A glutamate on a helix of the target, a stress responsive a/b barrel domain-containing protein from Sarcocystidae, meets four side chains of the nanobody considered here. All structures and binding effects described below come from computation, and none has been measured in an experiment.

Target sequence: MAYGLRHIVCFKFKPATPAELLEQFIQDGRQLKALIPELDFFIDMRTSVTEDRTKGFSHFLYSEFHGKDQLQVYAEHPKHKEFVAKFKPHFEDVMAFDLPM

Starting nanobody: QVQLVESGGGMVQPGGSLRLSCAASGFTFSKYSMSWVRRAPGKGPEWVSTIMQIGNIKSYADSVKGRFTISRDNAKNTLYLQMNSLKPEDTALYYCARNDFDWVFSEYDHWGQGTQVTVSS

Backbone model:
């Protein structure tokens, strides 16, 4: 079945966040696909190639799910919670958008 | 007010079985995914298993896969954990936890008092 929902999360990190941690955030985010084998979804973690209009939200997660039920399974998955718990202390702000396909 | 009350713990020999229950009240049980979390002596909390709202998706920590089965009965507002082939390392206080759903920052928002499981010869 084709994906029906895009889940986009934009992250603004505290200024003192070490560069190594930012790189680890990208790598750990990309690993979530392998850590959640019960879901068929797409995930990618990137930085913005342009800076003028980001308002400091330099990192974003782009993901696709079959629907809101699958997004909920992802959001409540223990591997996702572990990922969030590791990096949440370093977030200054986060915004999220959920779009139909 | 949300209440979660665990029961069914006890002492058992290695290889034995126990069935834990968690009675839920004060909220619409079927609207929440639920988890079992355990705390061994001197250690922090360790996630054990999660079950989605209608029971269609279940997940387990690697350390318990194949031995533990989570289930729920939404008509009785009760969460269960069937524990088979118990090992000494399963000794812990087992908590029922309610997931507070958030699209980005889901967390556990309510915990029971726990039920003790002790596995020893």
């Amino acid at each position: 079945m084709a994906y029906g929902l895009r889940h986009i999360v934009c992250f603004k990190f505290k200024p003192a966040t070490p560069a190594e941690l930012l790189e680890q955030f990208i790598q750990d985010g990309r690993q979530l696909k392998a850590l959640i084998p019960e879901l068929d979804f797409f995930i990618d973690m990137r930085t913005s190639v342009t800076e003028d209009r980001t308002k400091g939200f330099s990192h974003f997660l782009y993901s696709e799910f079959h629907g809101k039920d699958q997004l909920q399974v992802y959001a409540e998955h223990p591997k996702h919670k572990e990922f969030v718990a590791k990096f949440k202390p370093h977030f200054e702000d986060v915004m999220a958008f959920d779009l139909p396909m | 007010q949300v209440q979660l009350v665990e029961s069914g713990g006890g002492m058992v020999q290695p290889g034995g079985s126990l069935r834990l229950s968690c009675a839920a009240s004060g909220f619409t049980f079927s609207k929440y995914s639920m988890s079992w979390v355990r705390r061994a002596p001197g250690k922090g909390p360790e996630w054990v298993s999660t079950i989605m709202q209608i029971g269609n998706i279940k997940s387990y920590a690697d350390s318990v896969k194949g031995r533990f089965t989570i289930s729920r009965d939404n008509a009785k507002n009760t969460l269960y954990l069937q524990m088979n082939s118990l090992k000494p390392e399963d000794t812990a206080l087992y908590y029922c936890a309610r997931n507070d759903f958030d699209w980005v920052f889901s967390e556990y928002d309510h915990w029971g008092q726990g039920t003790q499981v002790t596995v020893s010869s």

Residues are numbered sequentially along each chain, without an antibody numbering scheme. The glutamate is target E76, which hydrogen-bonds to binder S33 in CDR1 and lies against N99, F101 and S106 in CDR3. Each candidate is made from, and compared with, the parent sequence, meaning the best design so far.

## Candidate 1: S106H

Binder S106, which rests against target E76, becomes histidine. The mutation is predicted to be damaging and is dropped. No reliable complex emerges, so the new contacts are unknown, but an imidazole ring may be too bulky this close to the helix.

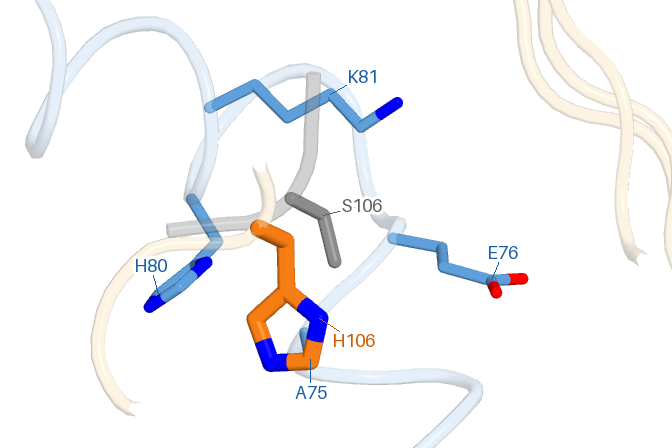
S106H is shown with target A75, E76, H80 and K81, the old side chain in gray, the new in orange and the target residues in blue. In every panel, a dashed line is a polar contact in that particular model; some don't hold up in repeat predictions, and the text doesn't count them.

## Candidate 2: S33G

Glycine replaces binder S33, the CDR1 hydrogen-bond partner of target E76. Predicted affinity decreases, and serine stays. The binding geometry is uncertain, although a missing hydroxyl and a looser backbone are both plausible costs.

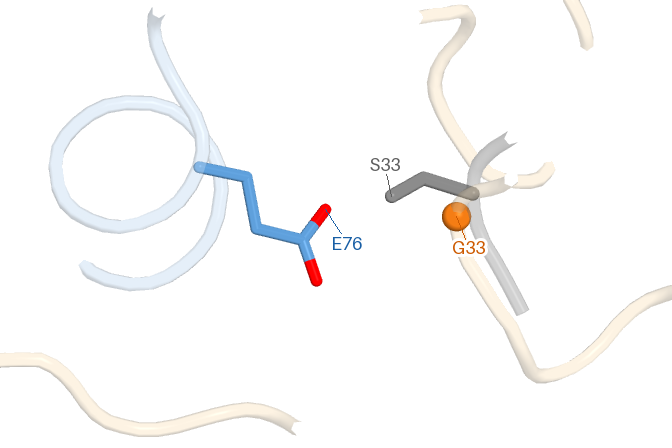
S33G appears beside target E76.

## Candidate 3: F105W

Binder F105 in CDR3, nestled among target V84, K88, F91 and V94, becomes tryptophan. This is expected to help, and W105 enters the parent sequence. It touches the same four residues, while binder S106 gains a backbone-to-backbone hydrogen bond with target A75. The larger indole probably fills this mostly nonpolar pocket more completely.

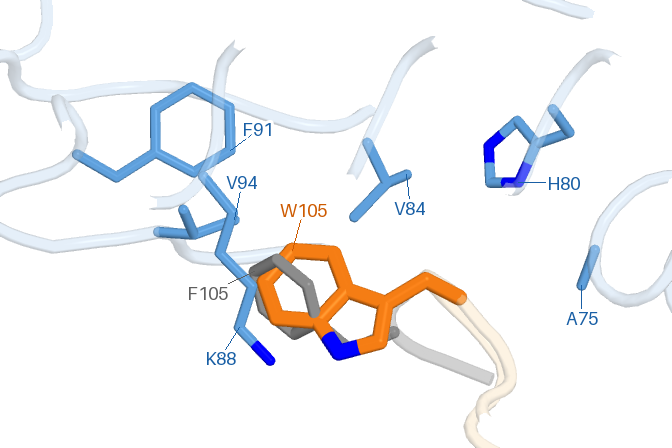
F105W is shown among target V84, K88, F91 and V94.

## Candidate 4: V104Q

Glutamine replaces binder V104, a CDR3 residue lying against V9 on a target strand. The predicted effect is strongly negative, so valine remains. The nanobody cannot be placed with confidence; a longer, polar side chain presumably suits this hydrophobic contact poorly.

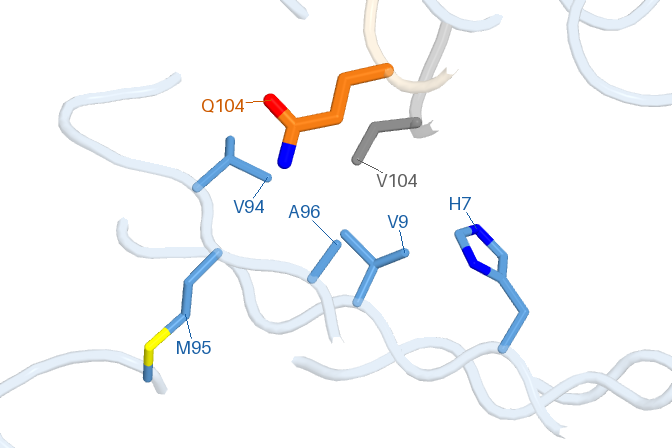
V104Q appears with target H7, V9, V94 and A96.

## Candidate 5: N99S

Binder N99, which contacts target E76 and hydrogen-bonds to K81, is shortened to serine. The mutation is expected to hurt and is set aside. No dependable structure results, but serine may be too short to reach both partners.

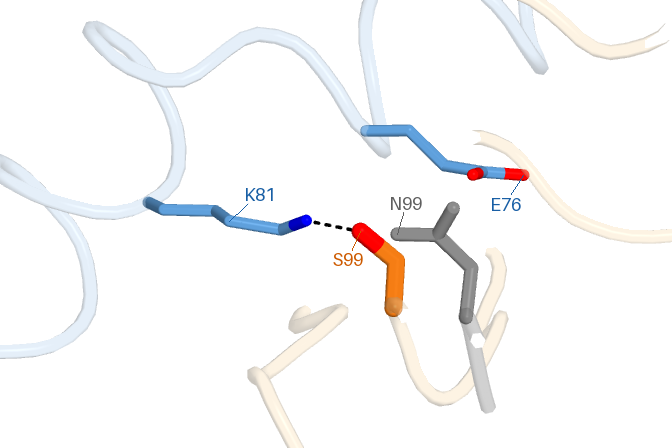
N99S is drawn with target E76 and K81.

## Candidate 6: V104N and E107W

Binder V104, against target V9, becomes asparagine, while binder E107, salt-bridged to target K88, becomes tryptophan. Predicted affinity decreases sharply, and neither is kept. The complex is unresolved. Adding polarity at a hydrophobic contact and removing a charge pair could each be costly, and their effects cannot be separated.

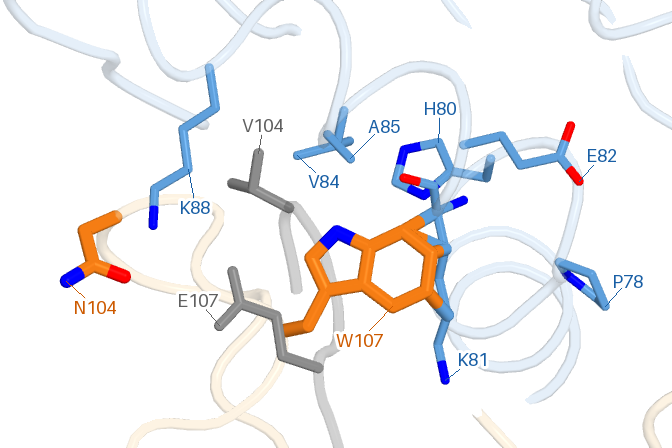
The E107W and V104N candidate is shown with target residues including K81, V84 and K88.

## Candidate 7: N56K

Binder N56 in CDR2, which only grazes target D69, becomes lysine. The mutation is predicted to be highly advantageous and is carried forward. K56 has no persistent target contact. Elsewhere, binder S106 gains a hydrogen bond to target E76 and loses its backbone bond to A75, and binder I57 leaves target V73. These contacts do not readily explain so large an effect, though longer-range attraction between lysine and the acidic D69 may contribute.

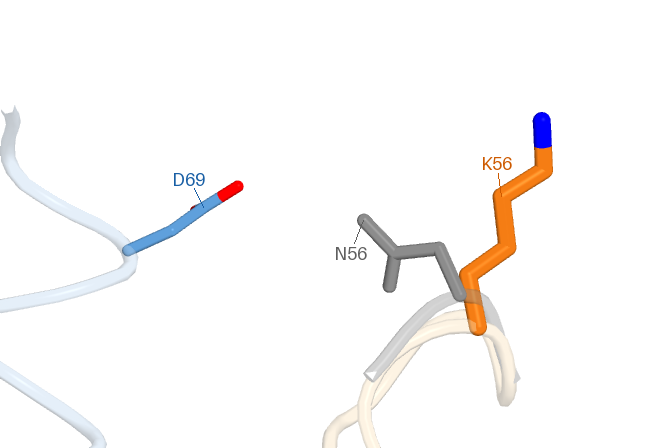
N56K is drawn with target D69.

## Candidate 8: W105F

Binder W105, surrounded by target V84, K88, F91 and V94, returns to phenylalanine. The reversal is expected to hurt considerably, so tryptophan stays. F105 keeps the same neighbors, and binder W103 gains contact with target Q72, but binder F101 loses target A75 and binder S106 loses its hydrogen bond to target E76. Both directions of this exchange suggest that how fully the pocket is filled matters even when the partners are unchanged.

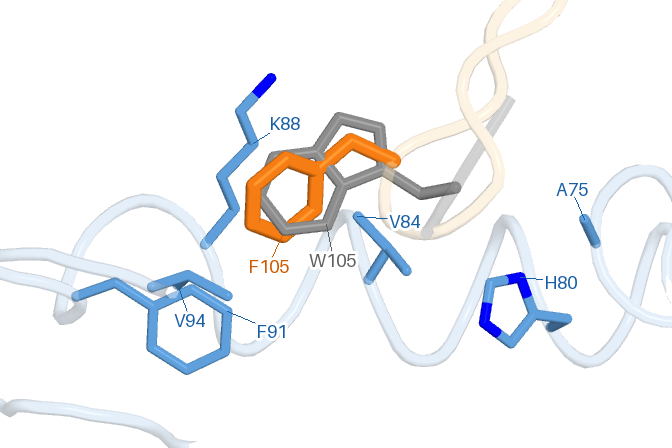
W105F appears among target V84, K88, F91 and V94.

## Candidate 9: V104A

Binder V104, the partner of target V9, is trimmed to alanine. This is predicted to be very damaging and is discarded. No trustworthy arrangement is found. Since alanine is also nonpolar, the position seems to need valine's bulk as well as its hydrophobicity.

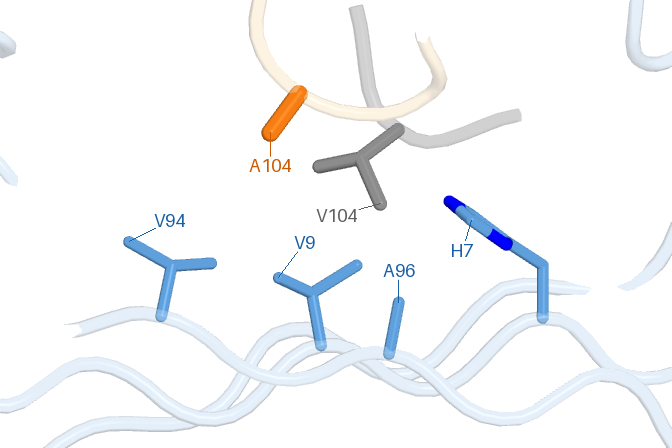
V104A is shown with target H7, V9, V94 and A96.

## Candidate 10: S106N

Asparagine replaces binder S106, which now lies against target E76, hydrogen-bonds to it, and bonds to target K81 through both side chain and backbone. The predicted effect is strongly negative, leaving the parent sequence unchanged. The new contacts are uncertain. An amide can also form hydrogen bonds, so the likelier difficulty is its size or geometry.

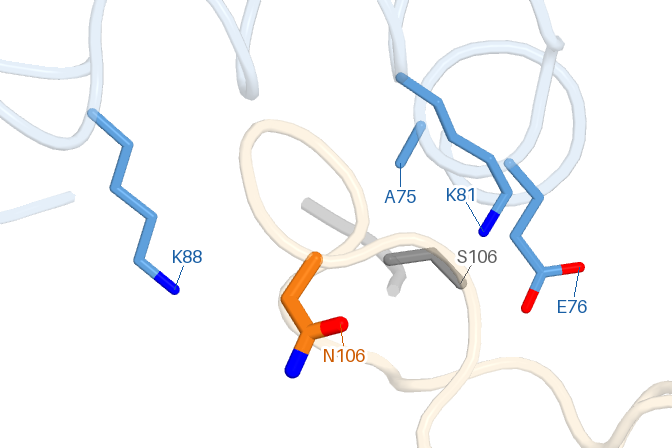
S106N, laid onto the pose of the parent sequence, appears with target A75, E76, K81 and K88.

## Candidate 11: M52N and W103G

Binder M52 in CDR2, touching target Q72 and V73, becomes asparagine, and binder W103 in CDR3, touching target K68 and L71, becomes glycine. Predicted affinity increases, and both mutations join the parent sequence. N52 makes no lasting target contact, and G103 merely brushes target H7 and L71. Binder F101 gains contact with L71, while binder S106 loses its hydrogen bond to target E76. Removing bulk may let CDR3 settle differently against the helix, but neither mutation can be credited alone.

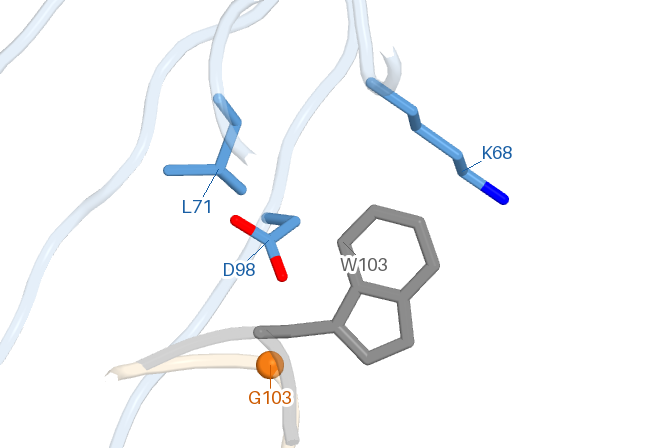
W103G is drawn with target K68, L71 and D98.

## Candidate 12: F101I

Isoleucine replaces binder F101, whose ring covers target L71, Q72 and A75. A large decrease in affinity is predicted, and phenylalanine is retained. The binding mode is unclear, but a branched aliphatic group probably cannot span this helical surface as a flat ring does.

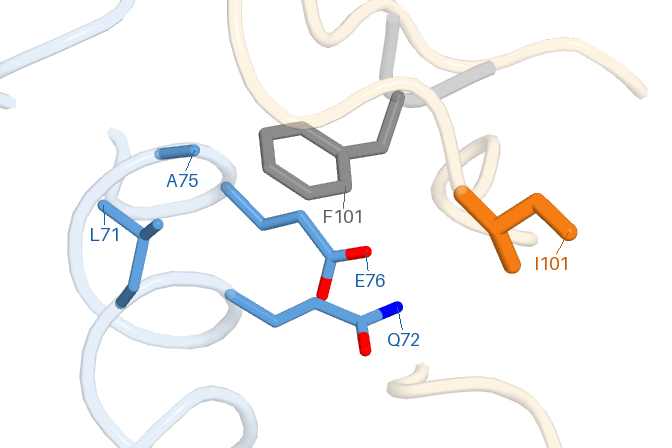
F101I appears beside target L71, Q72, A75 and E76.

## Candidate 13: S33A and G103F

Binder S33, hydrogen-bonded to target E76, becomes alanine, and binder G103, in light contact with target H7 and L71, becomes phenylalanine. The pair is expected to hurt greatly and is dropped. With no reliable complex to inspect, the cause could be the lost hydroxyl, the loss of glycine's flexibility, or both.

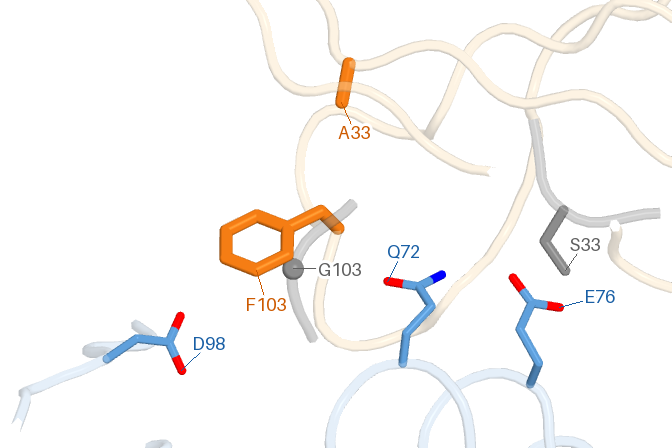
G103F and S33A are shown with target Q72, E76 and D98.

## Candidate 14: V104Y and S106L

Tyrosine replaces binder V104 beside target V9, and leucine replaces binder S106, which touches target E76 and hydrogen-bonds to K81. Together they are predicted to be severely damaging, and neither is adopted. Their placement is uncertain. Either larger side chain could crowd the interface, and leucine also lacks serine's hydroxyl.

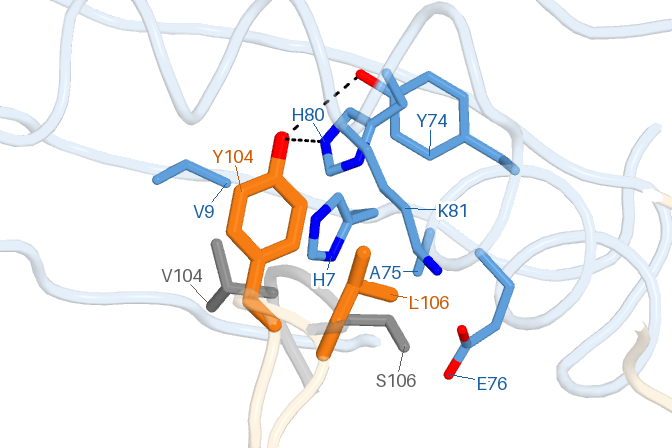
V104Y and S106L appear with target residues including H7, V9, E76 and K81.

## Candidate 15: S106E

Binder S106, next to target E76 and bonded to K81, becomes glutamate. Predicted affinity decreases steeply, so serine stays. No convincing structure emerges. Repulsion from E76 may outweigh any attraction to K81, but limited room is the simpler inference because it also covers histidine, asparagine and leucine.

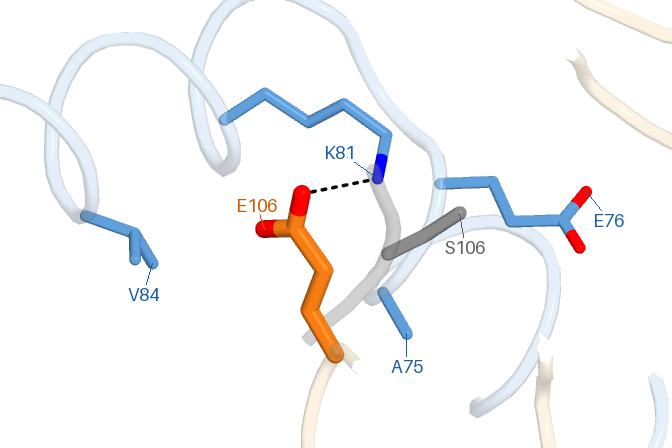
S106E is drawn with target A75, E76, K81 and V84.

## Candidate 16: N99Y

Tyrosine replaces binder N99, which links target E76 and K81. The predicted effect is strongly negative, and asparagine remains. Contacts cannot be assigned, but taken with the serine variant, the result suggests a need for a polar group of intermediate reach.

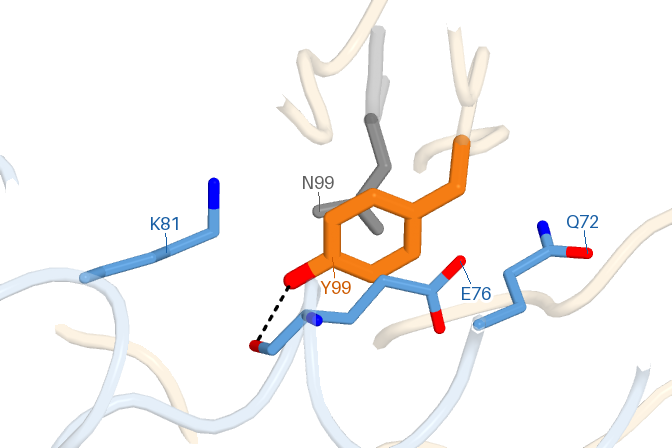
N99Y is shown with target Q72, E76 and K81.

## Candidate 17: G103V

Binder G103, which skims target H7 and L71, becomes valine. The mutation is predicted to be very damaging and is not kept. The complex is poorly defined. Because earlier designs accommodate tryptophan here, size alone is an unlikely cause; valine's branching next to the backbone may hinder the bend that CDR3 needs.

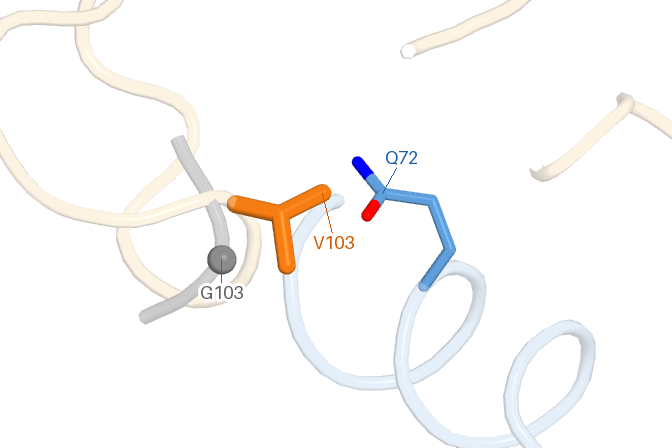
G103V appears with target Q72.

## What the target favors

The best design overall is candidate 11, which carries M52N, N56K, W103G and F105W. It has a confidently modelled interface, and its predicted binding is far better than that of the starting nanobody.

Final sequence: QVQLVESGGGMVQPGGSLRLSCAASGFTFSKYSMSWVRRAPGKGPEWVSTINQIGKIKSYADSVKGRFTISRDNAKNTLYLQMNSLKPEDTALYYCARNDFDGVWSEYDHWGQGTQVTVSS

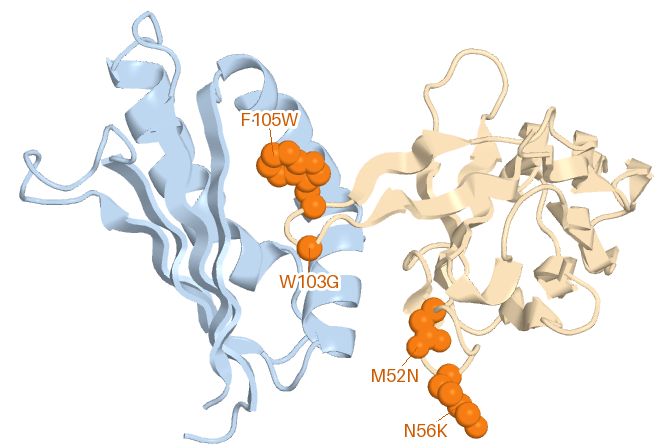
The whole final complex is shown with the target in pale blue, the binder in pale orange and the side chains that differ from the start as orange spheres.

The predictions favor an interface carried mainly by CDR3, with nonpolar side chains matched to the space available. Binder position 105 prefers tryptophan to phenylalanine among target V84, K88, F91 and V94. Position 104 suits valine against target V9, and position 101 suits an aromatic ring across target L71, Q72 and A75.

Around target E76 and K81, the predictions favor compact hydrogen-bonding groups: serine at binder positions 33 and 106 and asparagine at 99. Binder E107 keeps its salt bridge to target K88, although its contribution is never isolated. Lysine is favored at binder position 56 despite having no steady contact, and N52 and G103 are favored as a pair.

The binder changes to avoid, by these predictions, are enlarging S106, removing the hydroxyl of S33, shortening or enlarging N99, making V104 smaller or polar, and placing a side chain that branches next to the backbone at 101 or 103.